# A nanobody against an excisionase family DNA binding protein

Oily methionines and tryptophans sit close to positively charged arginines on this surface, so a binder has to cover the first kind of side chain while finding polar partners for the second. The target is an excisionase family DNA binding protein from Acidobacteriaceae. Every structure and outcome here is a computed prediction, and none comes from an assay.

Target sequence: MEKKSAGSVRSRTNRPVHLEPLYDSHEVAAQYRISEKSLHRWARMGMIPAVKCGRLWRFRKSAIDRWMNSRIAS

Starting nanobody: QVQLQESGGGLVQAGGSLRLSCAASGSSISGSVSGWYRQAPGKQRELVAAIASPSNIRYANSVKGRFTISRDNAANTVYLQMNSLKPEDTAVYYCNVDLRSRSGIWLEYWGQGTQVTVSS

Computed backbone of the complex, before any changes:
Amino acid sequence: MEKKSAGSVRSRTNRPVHLEPLYDSHEVAAQYRISEKSLHRWARMGMIPAVKCGRLWRFRKSAIDRWMNSRIAS
Amino acid sequence: QVQLQESGGGLVQAGGSLRLSCAASGSSISGSVSGWYRQAPGKQRELVAAIASPSNIRYANSVKGRFTISRDNAANTVYLQMNSLKPEDTAVYYCNVDLRSRSGIWLEYWGQGTQVTVSS
Repeated sequence: MEKKSAGSVRSRTNRPVHLEPLYDSHEVAAQYRISEKSLHRWARMGMIPAVKCGRLWRFRKSAIDRWMNSRIAS
Repeated sequence: QVQLQESGGGLVQAGGSLRLSCAASGSSISGSVSGWYRQAPGKQRELVAAIASPSNIRYANSVKGRFTISRDNAANTVYLQMNSLKPEDTAVYYCNVDLRSRSGIWLEYWGQGTQVTVSS
């Protein structure tokens, strides 16, 4: 749901130009082929870099990519 | 397929100690997110401890300072050292390993569970 629809007075261009993209749980799960249940479990326990926005989890792209790359089994 | 075998459960007096082991076969768990969960009768399963690396370990508040999780990659085994046990620690303890397969898909594995009973 777009947050702009809430009778918004918010500017669409307020963000700093270097703001890192944020992924939602569906995007991370799809990219890394992981269940959303596992991803949320890791996020709730603080195991994985995540930001909780209300009921939703958001993930900084660079942080999640770095964390996932460190999980390669050898 | 990965299989997990828990051991180390049993009956112990309050204040005592137990060490749970979860031996994995079928794949290395060195890159896993591993953990211990517990479930008492009539309650939901809850996190006890989880480990991704020596520097990335999490504990439930109720067990901090008493329980220690570790992983021995050479033995392919996850441990839970449980000290200063209390009757409220009584539960079935389950080992969990989340591991990325060779195909790149993360898979979730669980053991059969081991009973821990703490008498007063």

Numbering runs sequentially along each chain, not by an antibody scheme. At the start, the binder's CDR1 and CDR2 cover the target's Met45, Met47 and Trp67, while CDR3 reaches its Arg33, Arg41 and Trp42. Each step mutates the binder and is compared with the parent, the best design so far.

## CDR1 and the CDR3 tryptophan

Step 1. What does p.Ser30Gln + p.Ser32Thr do at the edge of CDR1?

Result: The pair is expected to hurt badly. Gln30 leans on the target's Ser74, which serine only grazed, but Thr32 finds no lasting partner. The binder's Ala52 loses its hold on the target's Met47 and Arg71, suggesting that the edge contact comes at CDR2's expense.

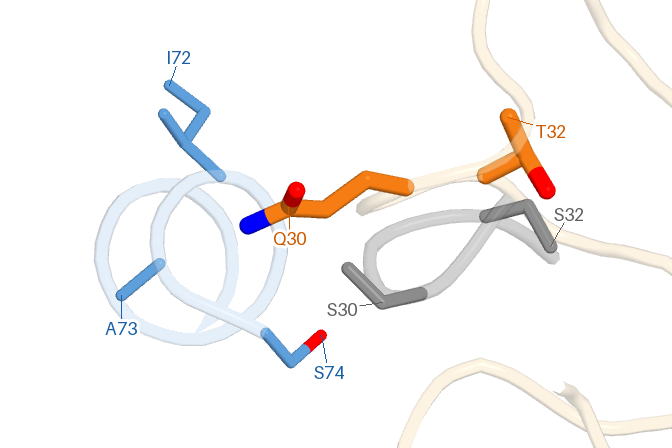
p.Ser30Gln + p.Ser32Thr near target Ile72, Ala73 and Ser74, with old side chains gray, new ones orange and target residues blue. Only one of the repeated predictions is pictured each time, with dashes for its possible hydrogen bonds; the discussion ignores those that don't recur across predictions.

Step 2. How does p.Ser28Phe + p.Val33Asn fare?

Result: It is predicted to bind far worse, and no reliable pose emerges. Ser28 was peripheral, but Val33 nestled against the target's Trp42, Met47 and Trp67. A polar amide plausibly suits that oily patch poorly.

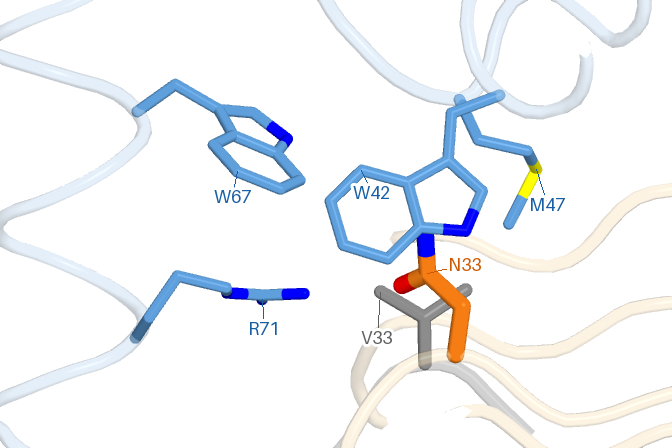
p.Val33Asn beside target Trp42, Met47 and Trp67.

Step 3. What about p.Gly104Glu + p.Trp106Arg in CDR3?

Result: These mutations are expected to hurt greatly, and the binder's placement becomes uncertain. Gly104 had little contact, whereas Trp106 lay against the target's Ile34, Trp42, Met68 and Arg71. Arginine probably replaces that broad ring poorly, bringing positive charge to an already positive surface.

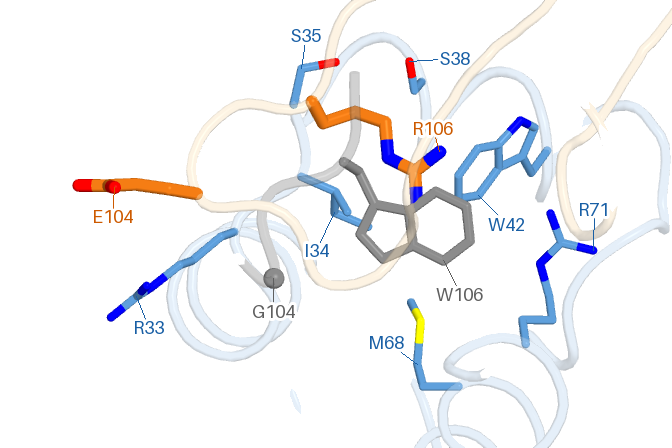
p.Gly104Glu + p.Trp106Arg near target Arg33, Ile34, Trp42 and Met68.

## CDR2 and the target's methionines

Step 4. How do the aromatics in p.Asn56Trp + p.Leu99Tyr affect things?

Result: Predicted binding is much worse. Trp56 touches the target's Met47 and Trp67 but gives up asparagine's hydrogen bond to the Met47 backbone, and Tyr99 makes no steady contact. The binder's Glu108 gains a salt bridge to target Lys37, yet Ala52 and Arg58 lose methionine contacts, perhaps displaced by the ring.

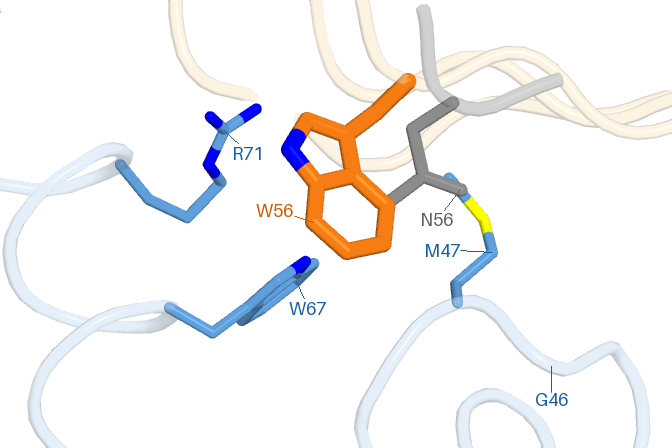
p.Asn56Trp beside target Met47 and Trp67.

Step 5. What follows from p.Ser30Gly + p.Arg58Tyr?

Result: This variant is predicted to bind worse. Arg58 donated hydrogen bonds to the backbone of the target's Met45 and Gly46, while Tyr58 merely rests on Met45. Gly30 has no stable contact, and the binder's Glu108 lets go of target Ser38.

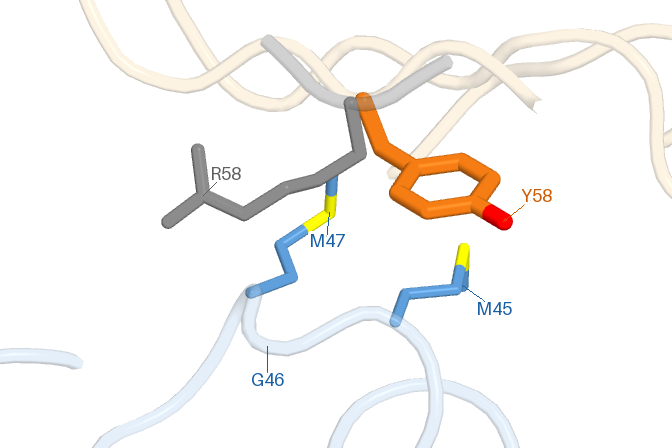
p.Arg58Tyr beside target Met45, Gly46 and Met47.

Step 6. Where does p.Gly31Arg + p.Ala50Val lead?

Result: It is expected to hurt. Arg31 reaches the target's Arg71, bringing like charges together, and position 50 shifts from target Met45 to Met47. The binder's Arg100 gains contacts, but Asp98 and Trp106 lose hydrogen bonds to target Trp42 and Arg33, which may matter more.

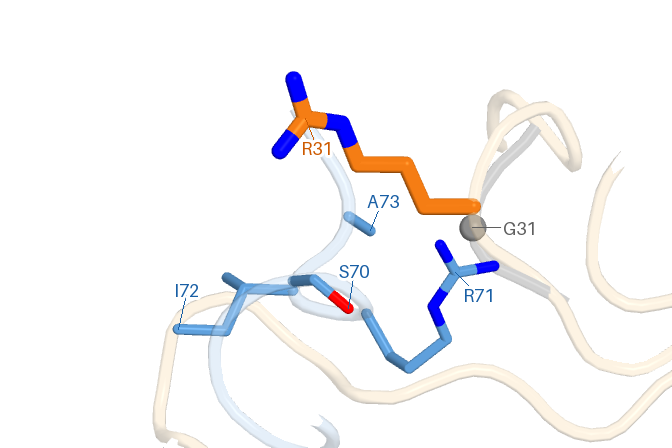
p.Gly31Arg near target Ser70, Arg71 and Ile72.

Step 7. How does p.Asn56Tyr + p.Gly104Gln compare?

Result: The design is predicted to bind worse. Tyr56 spreads across the target's Met47, Pro49 and Trp67, while Gln104 stays marginal. As with tryptophan, the hydrogen bond to the Met47 backbone disappears and Ala52 loses its Met47 contact, so the added surface seems a poor trade.

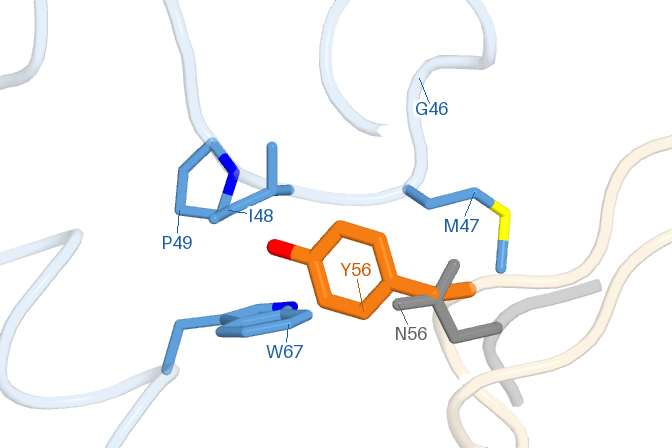
p.Asn56Tyr beside target Met47, Pro49 and Trp67.

Step 8. What do the acids in p.Arg58Asp + p.Trp106Glu bring?

Result: They are expected to hurt severely, with no trustworthy pose. Acids might seem to suit a positive target, but aspartate cannot donate Arg58's hydrogen bonds, and glutamate lacks Trp106's nonpolar face.

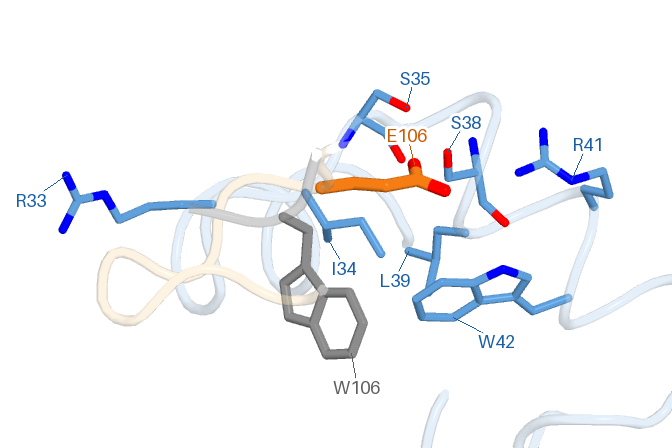
p.Trp106Glu near target Arg33, Ile34, Arg41 and Trp42, with the variant laid onto the parent's pose.

Step 9. What happens with p.Val33Trp + p.Ile51Trp?

Result: Binding is predicted to be far worse, and the complex cannot be modelled with confidence. Val33 already met the target's Trp42, Met47 and Trp67, and Ile51 just brushed Met47. The large rings may simply not fit.

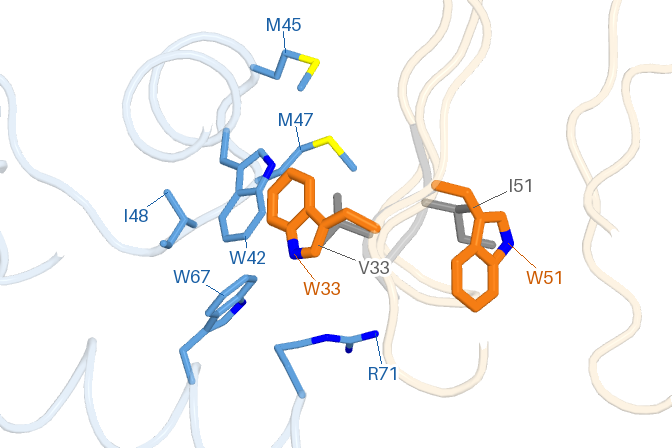
p.Val33Trp + p.Ile51Trp near target Trp42, Met47 and Trp67.

Step 10. And p.Ser30Thr + p.Arg58Ser?

Result: This pair is expected to hurt. Thr30 meets the target's Ser74, and Ser58 keeps a hydrogen bond to the Met45 backbone, but it seems too short to cover Gly46. The binder's Ala52, Trp106 and Glu108 also shed contacts.

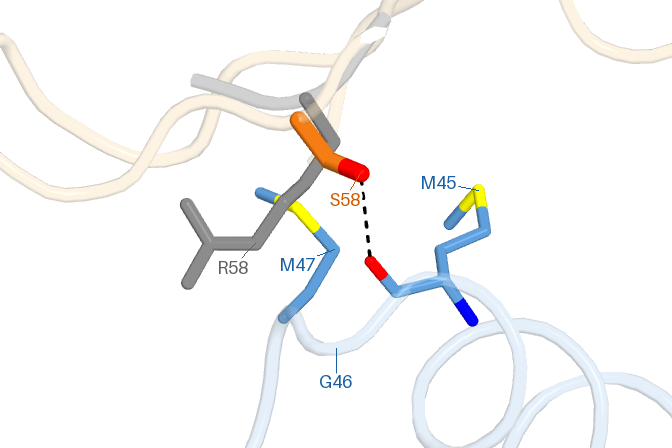
p.Arg58Ser beside target Met45, Gly46 and Met47.

Step 11. What is the effect of p.Gly31His + p.Arg58Lys?

Result: The variant is predicted to bind better and becomes the parent. Where glycine hardly reached, His31 lies along the target's Arg71, Ile72 and Ala73, probably without the full charge of Arg31. Lys58 rests against target Gly46 and Met47 without arginine's backbone hydrogen bonds, so those appear dispensable. Either mutation could drive the gain.

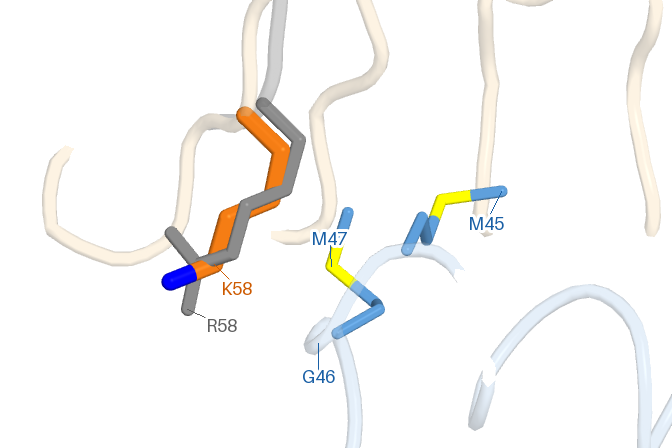
p.Arg58Lys beside target Met45, Gly46 and Met47.

## CDR3 and the neighboring loops

Step 12. How does p.Arg100Tyr + p.Ile105Gln play out?

Result: It is expected to help, and both mutations join His31 and Lys58 in the parent. The partners are unchanged: position 100 touches the target's Ile72, and position 105 its Arg33. Contacts alone do not explain the gain, though a ring may suit isoleucine better, and a polar amide arginine.

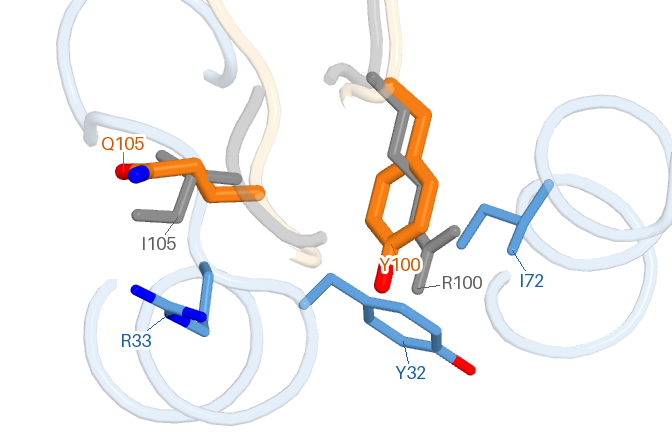
p.Arg100Tyr + p.Ile105Gln near target Tyr32, Arg33 and Ile72.

Step 13. What comes of p.Ile51Val + p.Asp98Gly?

Result: Much worse binding is predicted. Val51 remains marginal, like isoleucine. Gly98, however, forfeits aspartate's salt bridge to the target's Arg41 and its hydrogen bond to Trp42, the likelier cause of the drop.

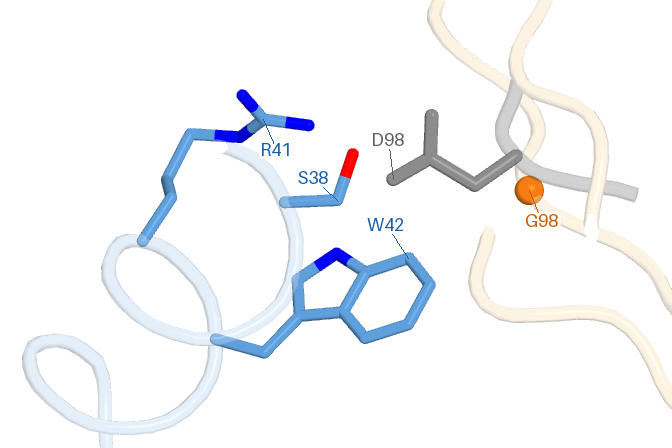
p.Asp98Gly beside target Ser38, Arg41 and Trp42.

Step 14. How does the interface take p.Ser32Tyr + p.Glu108Trp?

Result: The change is expected to hurt badly and leaves no dependable pose. Ser32 scarcely touched the target, but Glu108 paired with its Arg41 and hydrogen-bonded to its Ser38. Tryptophan has no negative charge to offer there.

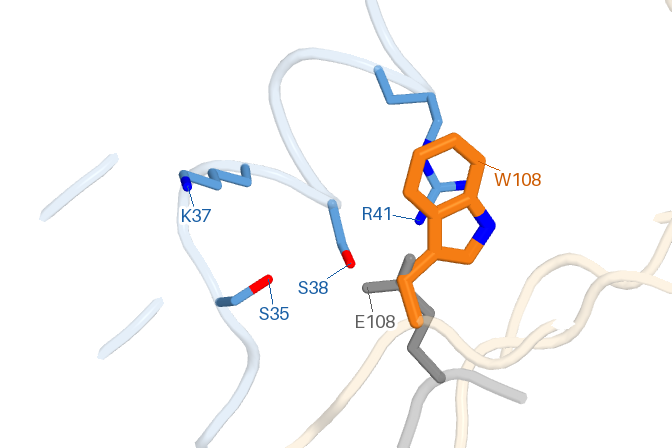
p.Glu108Trp near target Lys37, Ser38 and Arg41.

Step 15. What about p.Ala52Leu + p.Tyr100Trp?

Result: This design is predicted to bind far worse. Leu52 adds contact with the target's Trp67 but lacks Ala52's backbone hydrogen bond to target Arg71. Trp100 still meets target Ile72, while the binder's Ser103 loses its bond to target Arg33. Extra bulk may be shifting the loops.

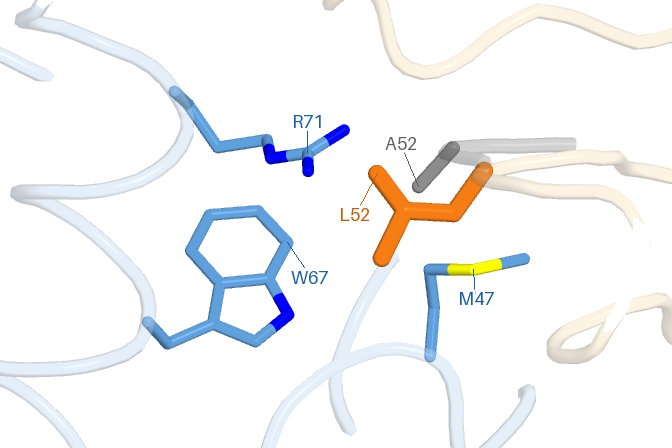
p.Ala52Leu beside target Met47, Trp67 and Arg71.

Step 16. What does p.Tyr100Leu + p.Ser103Ala change?

Result: It is expected to hurt a great deal. Leu100 still touches the target's Ile72, and Ala103 keeps the backbone hydrogen bond to its Arg33, so the contacts leave this loss unexplained.

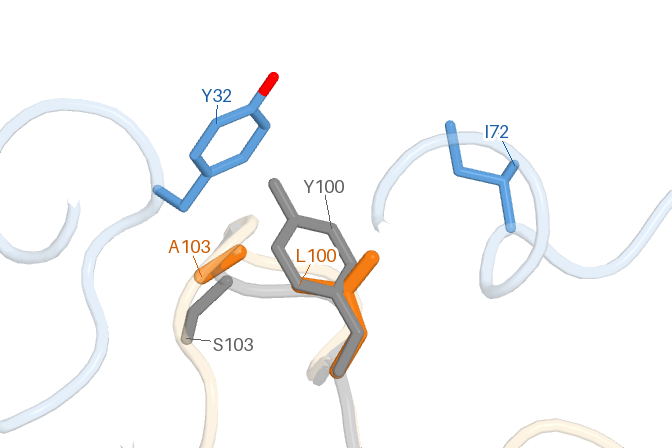
p.Tyr100Leu + p.Ser103Ala near target Tyr32 and Ile72.

Step 17. How does p.Lys58Arg + p.Tyr100Ser turn out?

Result: Predicted binding is far worse. The restored Arg58 covers the target's Met45 and Gly46 and hydrogen-bonds to the Gly46 backbone, but little Ser100 loses Ile72. That lost contact may contribute, though the reversion could too.

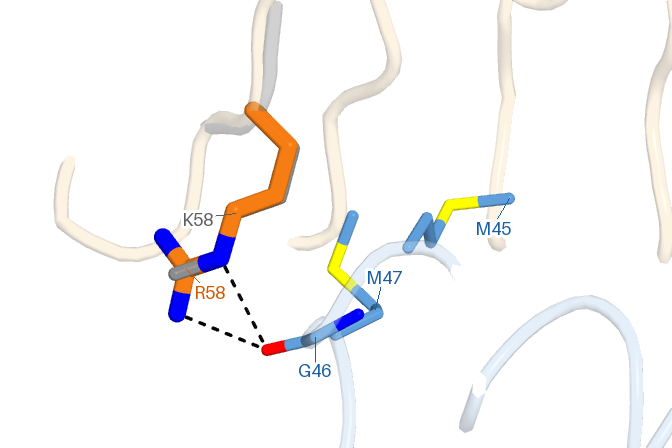
p.Lys58Arg beside target Met45, Gly46 and Met47.

Step 18. What do the close substitutions p.Val33Ile + p.Tyr100Phe do?

Result: They are expected to hurt. Ile33 retains the target's Trp42, Met47 and Trp67, and Phe100 retains Ile72. The contacts show no cause, but the added carbon or missing hydroxyl could matter.

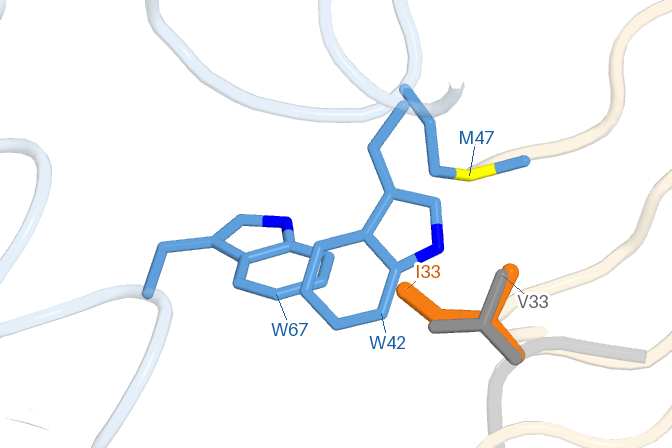
p.Val33Ile beside target Trp42, Met47 and Trp67.

## The whole interface

The best design comes from step 12 and carries p.Gly31His + p.Arg58Lys + p.Arg100Tyr + p.Ile105Gln. It is predicted to bind far better than the start, with a confidently modelled interface.

Final nanobody: QVQLQESGGGLVQAGGSLRLSCAASGSSISHSVSGWYRQAPGKQRELVAAIASPSNIKYANSVKGRFTISRDNAANTVYLQMNSLKPEDTAVYYCNVDLYSRSGQWLEYWGQGTQVTVSS

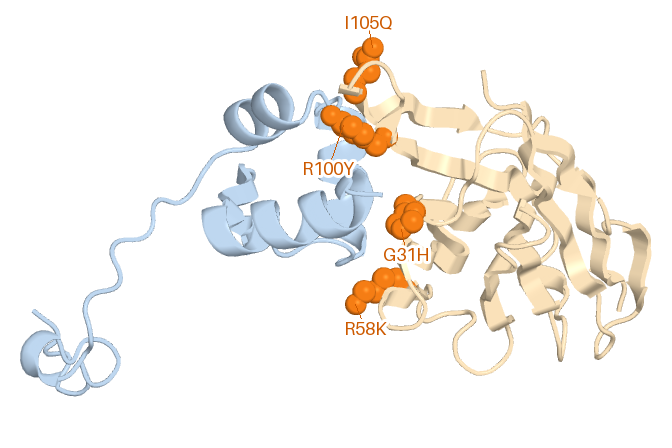
The final complex, with the target pale blue, the binder pale orange and side chains that differ from the start as orange spheres.

Because mutations come in pairs, preferences at single positions are inferences. The predictions favor a close nonpolar fit at the center: the binder's Val33 against the target's Trp42, Met47 and Trp67, small Ala50 and Ala52 beside its methionines, and broad Trp106 across its Ile34, Trp42 and Met68. They also favor the acids Asp98 and Glu108 facing target Arg41, and Asn56 bonded to the target's Met47 backbone. The framework's Tyr37 and Leu47, never varied, support target Arg41 and Met45 respectively.

Around the rim, the favored combination is His31 against the target's Arg71, long, positive Lys58 over its Gly46 and Met47, Tyr100 on its Ile72, and polar Gln105 beside its Arg33.

The predictions argue against charge at binder position 106, a polar or larger side chain at 33, extra bulk in CDR2, removing either acid, or replacing Tyr100. Touching more of this target is not enough, especially when existing hydrogen bonds and methionine contacts are lost in exchange.